Side-chain substitutions in a minibinder against a DP-EP family protein

A surface of β-strands and loops rich in serine, threonine and amide side chains poses a mixed chemical problem: a binder must cover the scattered hydrophobic groups without leaving their polar neighbours buried and unpaired. Such a site, on a DP-EP family protein from Oxalobacteraceae, was the target of a 70-residue minibinder. All structures and effects on binding described here were computed, not measured.

Target sequence: MSKLTASTQFLNVLVQVKPGTKPGTQYTVQTAPAIPYVTQPDTVINYQIYDTSGFDIVFTGVTVVPADNDQLSPASVSISGKQLTFTDANTKSITFNIILNFKDKDGVEFSHDPQIQNDPQS

Starting binder sequence: SDFAGFSQEDYERFYRANEEEFVIDMLEHLDEFIGGYEAREGQLSPAEERRFRTFRRLRRQLRRRLRELQ

Co-folded model of the target and the binder:
Amino acid sequence: MSKLTASTQFLNVLVQVKPGTKPGTQYTVQTAPAIPYVTQPDTVINYQIYDTSGFDIVFTGVTVVPADNDQLSPASVSISGKQLTFTDANTKSITFNIILNFKDKDGVEFSHDPQIQNDPQS
Amino acid sequence: SDFAGFSQEDYERFYRANEEEFVIDMLEHLDEFIGGYEAREGQLSPAEERRFRTFRRLRRQLRRRLRELQ
Repeated sequence: MSKLTASTQFLNVLVQVKPGTKPGTQYTVQTAPAIPYVTQPDTVINYQIYDTSGFDIVFTGVTVVPADNDQLSPASVSISGKQLTFTDANTKSITFNIILNFKDKDGVEFSHDPQIQNDPQS
Repeated sequence: SDFAGFSQEDYERFYRANEEEFVIDMLEHLDEFIGGYEAREGQLSPAEERRFRTFRRLRRQLRRRLRELQ
């Protein structure tokens, strides 16, 4: 049994928020990686707000589709609002659509709809 | 390995400037999670037991990393 199969898998996804470039869009969001690819069982996935172009942005939560998926744990937002954390059992080959929800200091709400890909291994 | 929308230089800049703050923030966050599991120890489902072990292992790794950064 290799050390890799005995260790915690941790995927940290960096989140960047920039001013929007189109009318009616106040913010745009990019992540690195754009689509986390999960290959280990019981992986911790963390979304971290690392660059907000000087704006005060926090997570407010996440919505997962499908909601009843048996793979992703309930998510938690850190006290700072800068971390959004959940686990992925990764026992089924599924692509999730999630909605990351944010707000700024003035209460303006916005979202980003990335995907997460599971690739379970024997 | 490069990330879409995020250059290698962006990664290096992030870690040089932010890793200690990130690790401290994440450790506080993990302590909250782990505290929740500890309060219900003996009453956890098999899935919850796996999550509990997973979070404790990550906390150990981040505590070690914090010592290296300080």

In the starting model, the binder's N-terminal loop lay against target Leu14, Ala32 and Tyr50. Its first helix crossed the strands bearing target Asn46, Gln48, Gln83 and Thr85, and its second covered target Phe10, Asp42 and Val44. Each variant was made from, and compared with, the best design so far, termed the incumbent.

1. The binder variant Phe22 to Asn was predicted to perform on par with the incumbent and was not kept. In the first helix, the ring had rested against target Phe10, Asn12, Gln48 and Gln83, whereas the amide hydrogen-bonded to Gln48. A polar contact could apparently stand in for aromatic packing on this amide-rich patch.

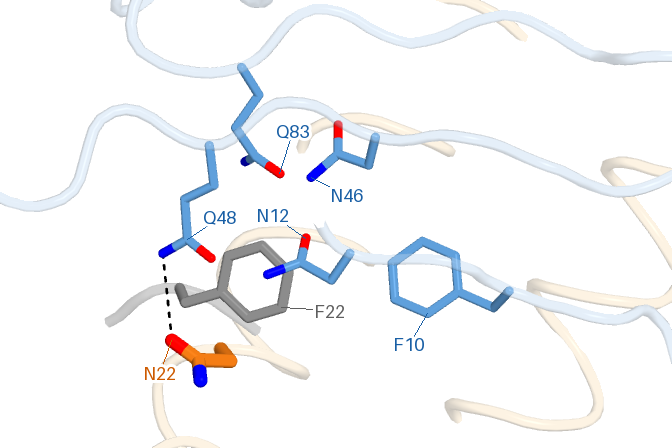
Binder Phe22 to Asn, with the old side chain gray, the new one orange, and target Phe10, Asn12, Asn46, Gln48 and Gln83 blue. The close-ups each come from a single predicted structure, whose polar contacts are dashed; a bond that most other predictions lack is treated as absent in the text.

2. Thr54 to His, in the binder's second helix, was expected to lower affinity sharply. Threonine had only grazed target Thr8, Asp42 and Val44. Histidine packed against Asp42 and hydrogen-bonded to its backbone, but the binder shifted on the target, suggesting that the ring could not be accommodated in the original arrangement.

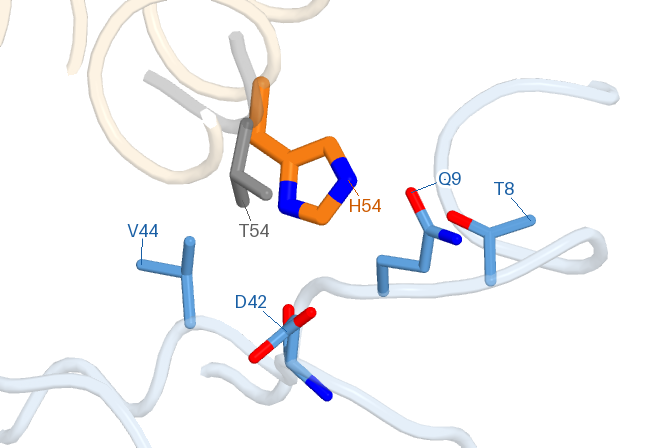
Binder Thr54 to His, with target Thr8, Gln9, Asp42 and Val44.

3. Arg57 to Asn with Leu58 to Trp, both in the second helix, was predicted to come out behind the incumbent. Binder position 57 lost its hydrogen bond to the backbone of target Ala6, while tryptophan retained leucine's contacts with target Phe10 and Val44 and added Thr8. Either the lost bond or the bulk of the indole could have been responsible.

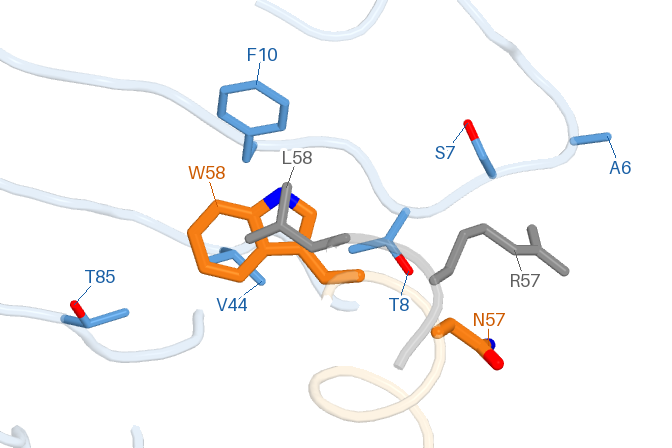
Binder Arg57 to Asn and Leu58 to Trp, with target Ala6, Thr8, Phe10 and Val44.

4. Carrying Met26 to Arg in the first helix, the binder formed a far weaker modelled interaction than the incumbent. Methionine had lain against target Asn46 and Thr85; arginine scarcely engaged them, and the binder moved. A flexible, uncharged chain probably suited this position better than a charged group that is costly to remove from water.

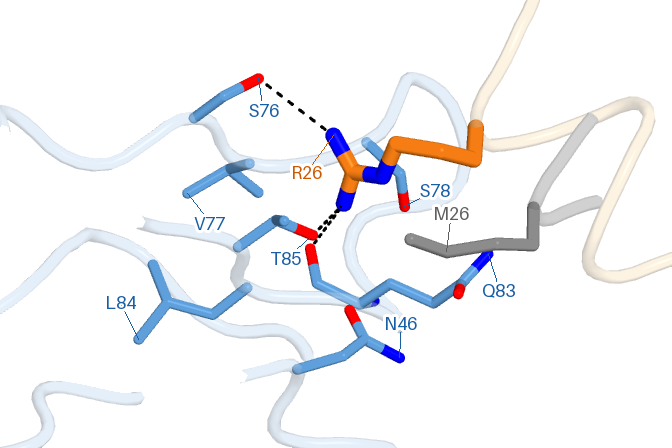
Binder Met26 to Arg, with target Asn46, Gln83 and Thr85.

5. Following Phe22 to Tyr and Asp25 to Thr in the first helix, the complex showed severely impaired predicted binding. In the incumbent, the ring had covered the patch around target Asn12 and Gln48, and the aspartate had hydrogen-bonded to target Ser80 and Gln83. The variant could not be placed reliably on the target, so its contacts were unknown and neither substitution could be singled out.

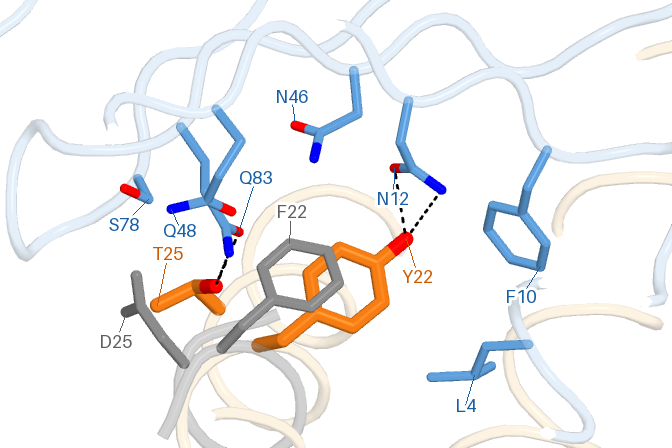
Binder Phe22 to Tyr and Asp25 to Thr, with target Phe10, Asn12, Gln48 and Gln83.

6. The His29 to Tyr variant was predicted to perform far worse than the incumbent. From the first helix, histidine had packed along target Ser76, Val77 and Ser78 and hydrogen-bonded to Thr85. Tyrosine touched Ser76 and Thr85 but made no such bond, which suggested that the compact imidazole matched this hydroxyl-rich site in both size and bonding geometry.

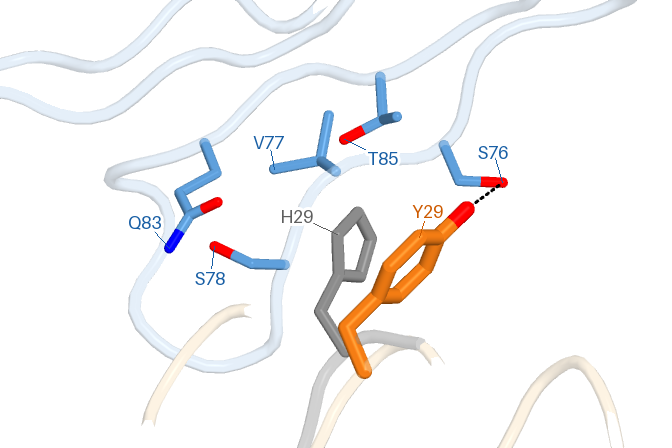
Binder His29 to Tyr, with target Ser76, Val77, Ser78 and Thr85.

7. Phe3 to Ile, in the binder's N-terminal loop, was expected to raise affinity, and this variant became the incumbent. Phenylalanine had packed against target Ala32, whereas isoleucine reached Gln30 as well, perhaps because a branched aliphatic chain fitted the strand more closely. Farther away, binder Arg57 gained a hydrogen bond to target Gln9, and binder Leu62 met target Leu4.

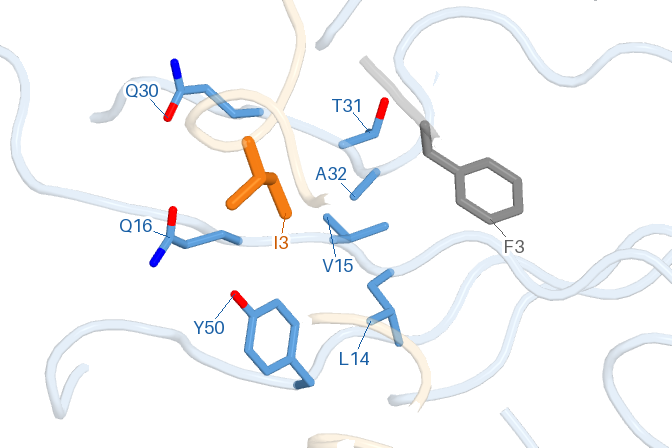
Binder Phe3 to Ile, with the old binder laid onto the new pose beside target Gln16, Gln30 and Ala32.

8. Phe22 to Ile with Leu58 to Tyr was predicted to fall far behind the incumbent. Isoleucine made only glancing contact with target Asn12, Gln48 and Gln83, where the ring had packed. Tyrosine preserved leucine's contacts with target Phe10 and Val44, but neighbouring binder Phe55 lost its hold on that valine. Poor filling at one site and crowding at the other were both plausible causes.

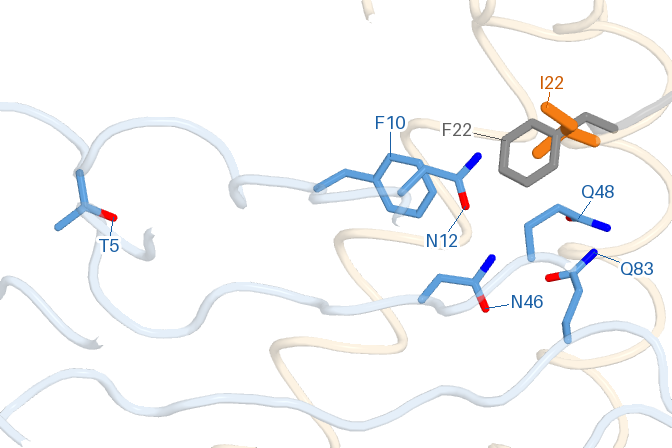
Binder Phe22 to Ile, with target Phe10, Asn12, Gln48 and Gln83.

9. Carrying Phe33 to Ile and Phe55 to Tyr, one in each helix, the binder formed a stronger modelled interaction and became the incumbent. Isoleucine added target Thr85 to the existing contact with Ser76, while tyrosine lay on target Val44 and Thr87 as phenylalanine had. Binder Met26 also reached target Phe10, and the backbone of binder Thr54 bonded to target Thr8, although other contacts were lost. The helices may have seated better, but the gain could be assigned only to the pair.

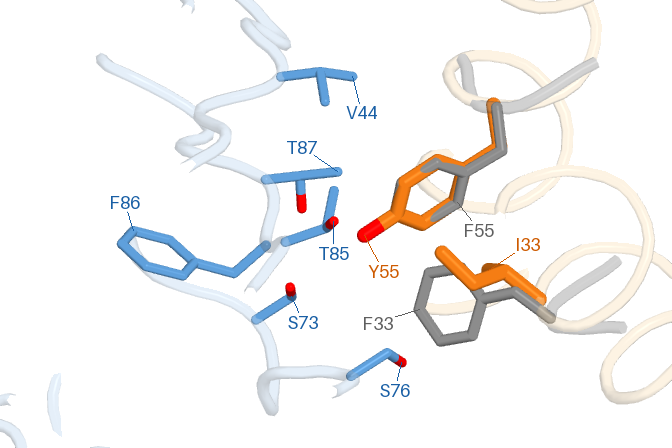
Binder Phe33 to Ile and Phe55 to Tyr, with target Val44, Ser76, Thr85 and Thr87.

10. Following Gln61 to Phe in the second helix, predicted binding was essentially unchanged, and the incumbent stood. Glutamine had contacted target Ser7 and Thr8 and hydrogen-bonded to the latter's backbone; phenylalanine leaned on target Leu4 instead. The hydrophobic contact appeared to offset the polar ones it replaced.

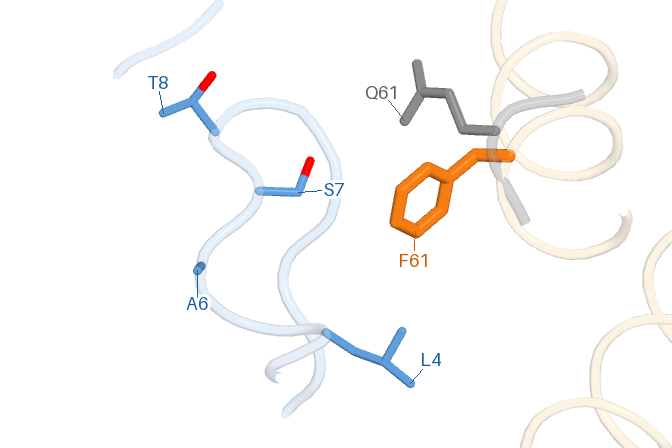
Binder Gln61 to Phe, with target Leu4, Ala6, Ser7 and Thr8.

11. The Arg51 to Glu variant was computed to perform on par with the incumbent and was not retained. Both side chains reached from the second helix to target Ser73. Tolerance of a charge reversal implied that charge mattered little beside this neutral loop residue.

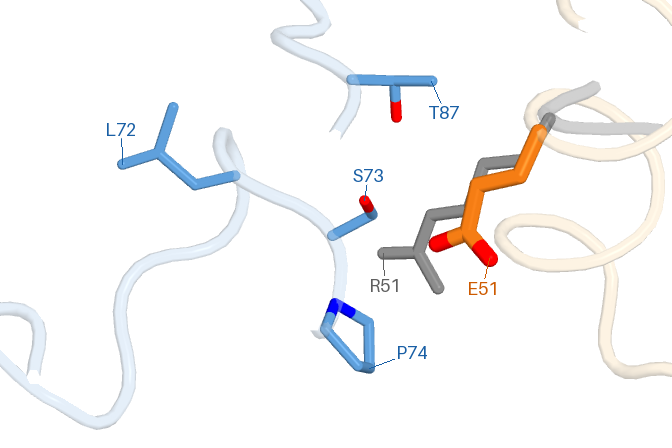
Binder Arg51 to Glu, with target Leu72, Ser73, Pro74 and Thr87.

12. Thr54 to Ile in the binder was expected to leave affinity intact, and threonine was kept. Isoleucine still packed against target Asp42, although the backbone hydrogen bond to target Thr8 was no longer evident. Set beside the earlier histidine variant, this suggested that a β-branched shape mattered more here than a hydroxyl group.

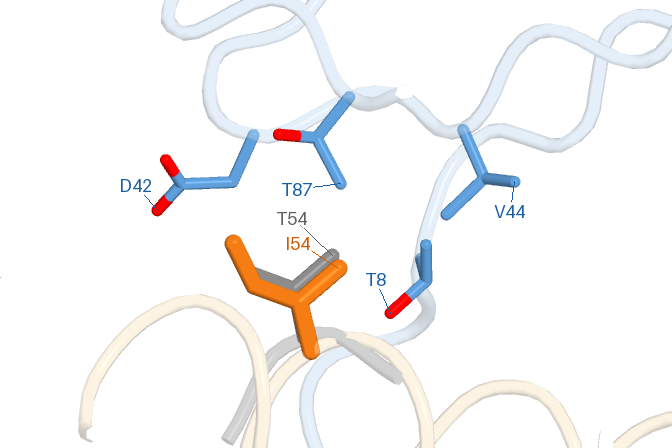
Binder Thr54 to Ile, with target Thr8, Asp42, Val44 and Thr87.

13. Glu32 to Phe, in the first helix, was predicted to come out level with the incumbent, which remained in place. Glutamate had rested on target Ile79, whereas phenylalanine merely brushed target Ser76. The lost contact was either minor or balanced by the hydrogen bonds that binder Asp25 gained to target Ser80 and Gln83.

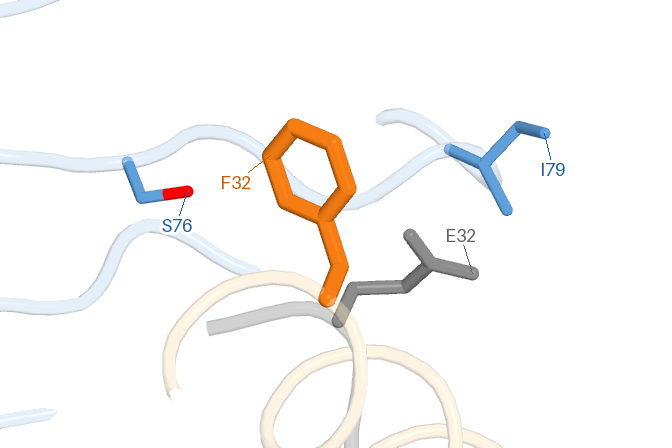
Binder Glu32 to Phe, with target Ser76 and Ile79.

14. Carrying Tyr55 to Ile, the binder formed a modelled interaction that matched the incumbent's, and tyrosine was retained. Both residues covered target Val44 and Thr87. Nonpolar contact with these methyl-bearing side chains therefore seemed sufficient, with no evident need for the ring or its hydroxyl.

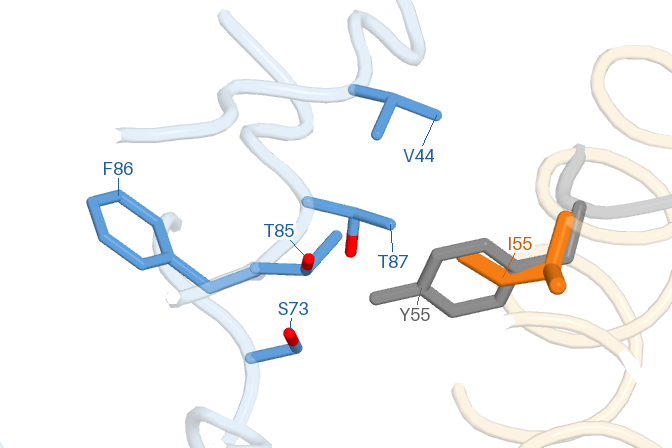
Binder Tyr55 to Ile, with target Val44, Thr85 and Thr87.

15. Following Asn18 to His in the first helix, the complex showed improved predicted binding, and the variant became the incumbent. Neither residue touched the target consistently, so direct contacts did not explain the result. The effect may have been indirect: the backbones of binder Ser1 and Ile3 gained hydrogen bonds to target Gln16, and binder Asp2 formed a salt bridge with target Lys18, while binder Phe22 withdrew from target Phe10 and Asn12.

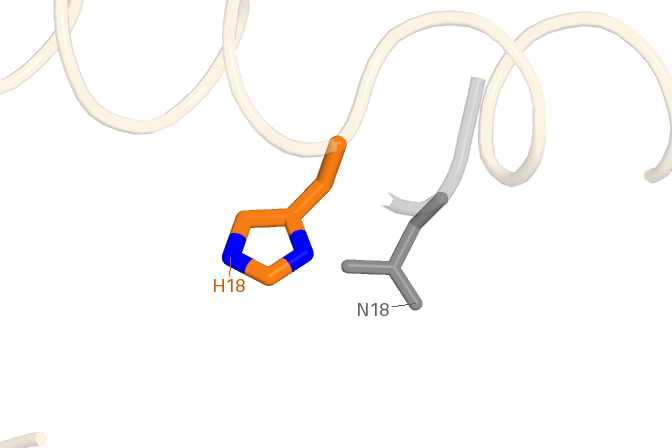
Binder Asn18 to His, with no target residue near enough to be drawn.

16. The Leu62 to Ser variant was predicted to perform about as well as the incumbent and was not adopted. Leucine, late in the second helix, had touched target Phe10, whereas serine made no lasting contact. This packing appeared dispensable, possibly because binder Met26 and Leu58 also covered that ring.

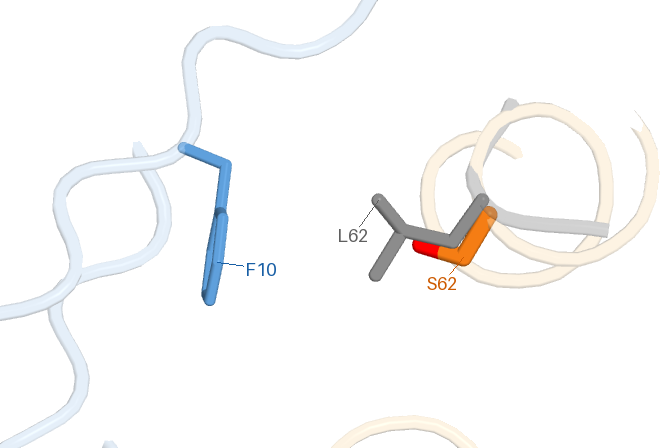
Binder Leu62 to Ser, with target Phe10.

17. Leu62 to Met in the binder was expected to leave affinity unchanged, and leucine stayed. Methionine reproduced the packing against target Phe10. Together with the serine variant, this suggested that neither keeping nor removing the contact had much consequence.

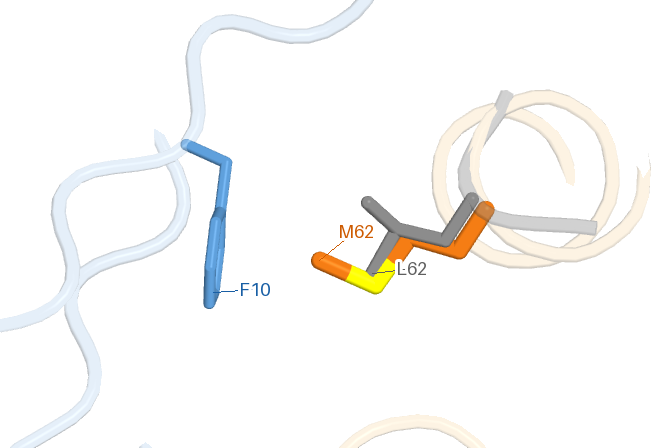
Binder Leu62 to Met, with target Phe10.

The best design overall was variant 15, which carried Phe3 to Ile, Asn18 to His, Phe33 to Ile and Phe55 to Tyr. Its predicted binding was far better than that of the starting design, and its interface was modelled with confidence.

Final binder sequence: SDIAGFSQEDYERFYRAHEEEFVIDMLEHLDEIIGGYEAREGQLSPAEERRFRTYRRLRRQLRRRLRELQ

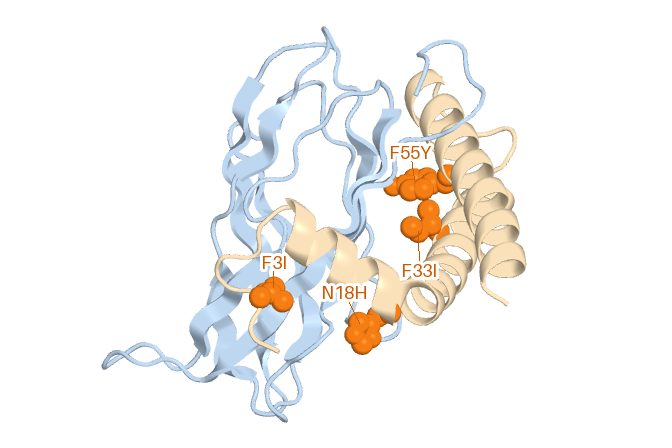
The whole final complex, with the target pale blue, the binder pale orange and the side chains that differ from the start as orange spheres.

Taken together, the predictions favored an interface carried by binder Met26, uncharged against target Phe10 and Asn46, and binder His29, packed along target Ser76 to Ser78 and hydrogen-bonded to Thr85. They also favored, in the binder, a branched aliphatic residue at position 3, histidine at 18, and Ile33 together with Tyr55, although isoleucine served equally at 55. Binder position 54 accepted threonine or isoleucine, position 22 accepted phenylalanine or asparagine, and positions 32, 51, 61 and 62 tolerated marked changes in chemistry. The aromatic contacts of binder Phe6, Tyr11, Phe14 and Tyr15, and the salt bridge from binder Arg50 to target Asp42, were present in the final model but were never varied.

The predictions argued most clearly against arginine at binder position 26, tyrosine at 29 and histidine at 54. Large aromatics at 58, tyrosine or isoleucine at 22, threonine at 25 and asparagine at 57 were disfavored only in pairs, so their individual costs remained uncertain. In general, the models favored side chains of moderate size where the helices lay on the target's strands, and allowed more freedom beside its loops.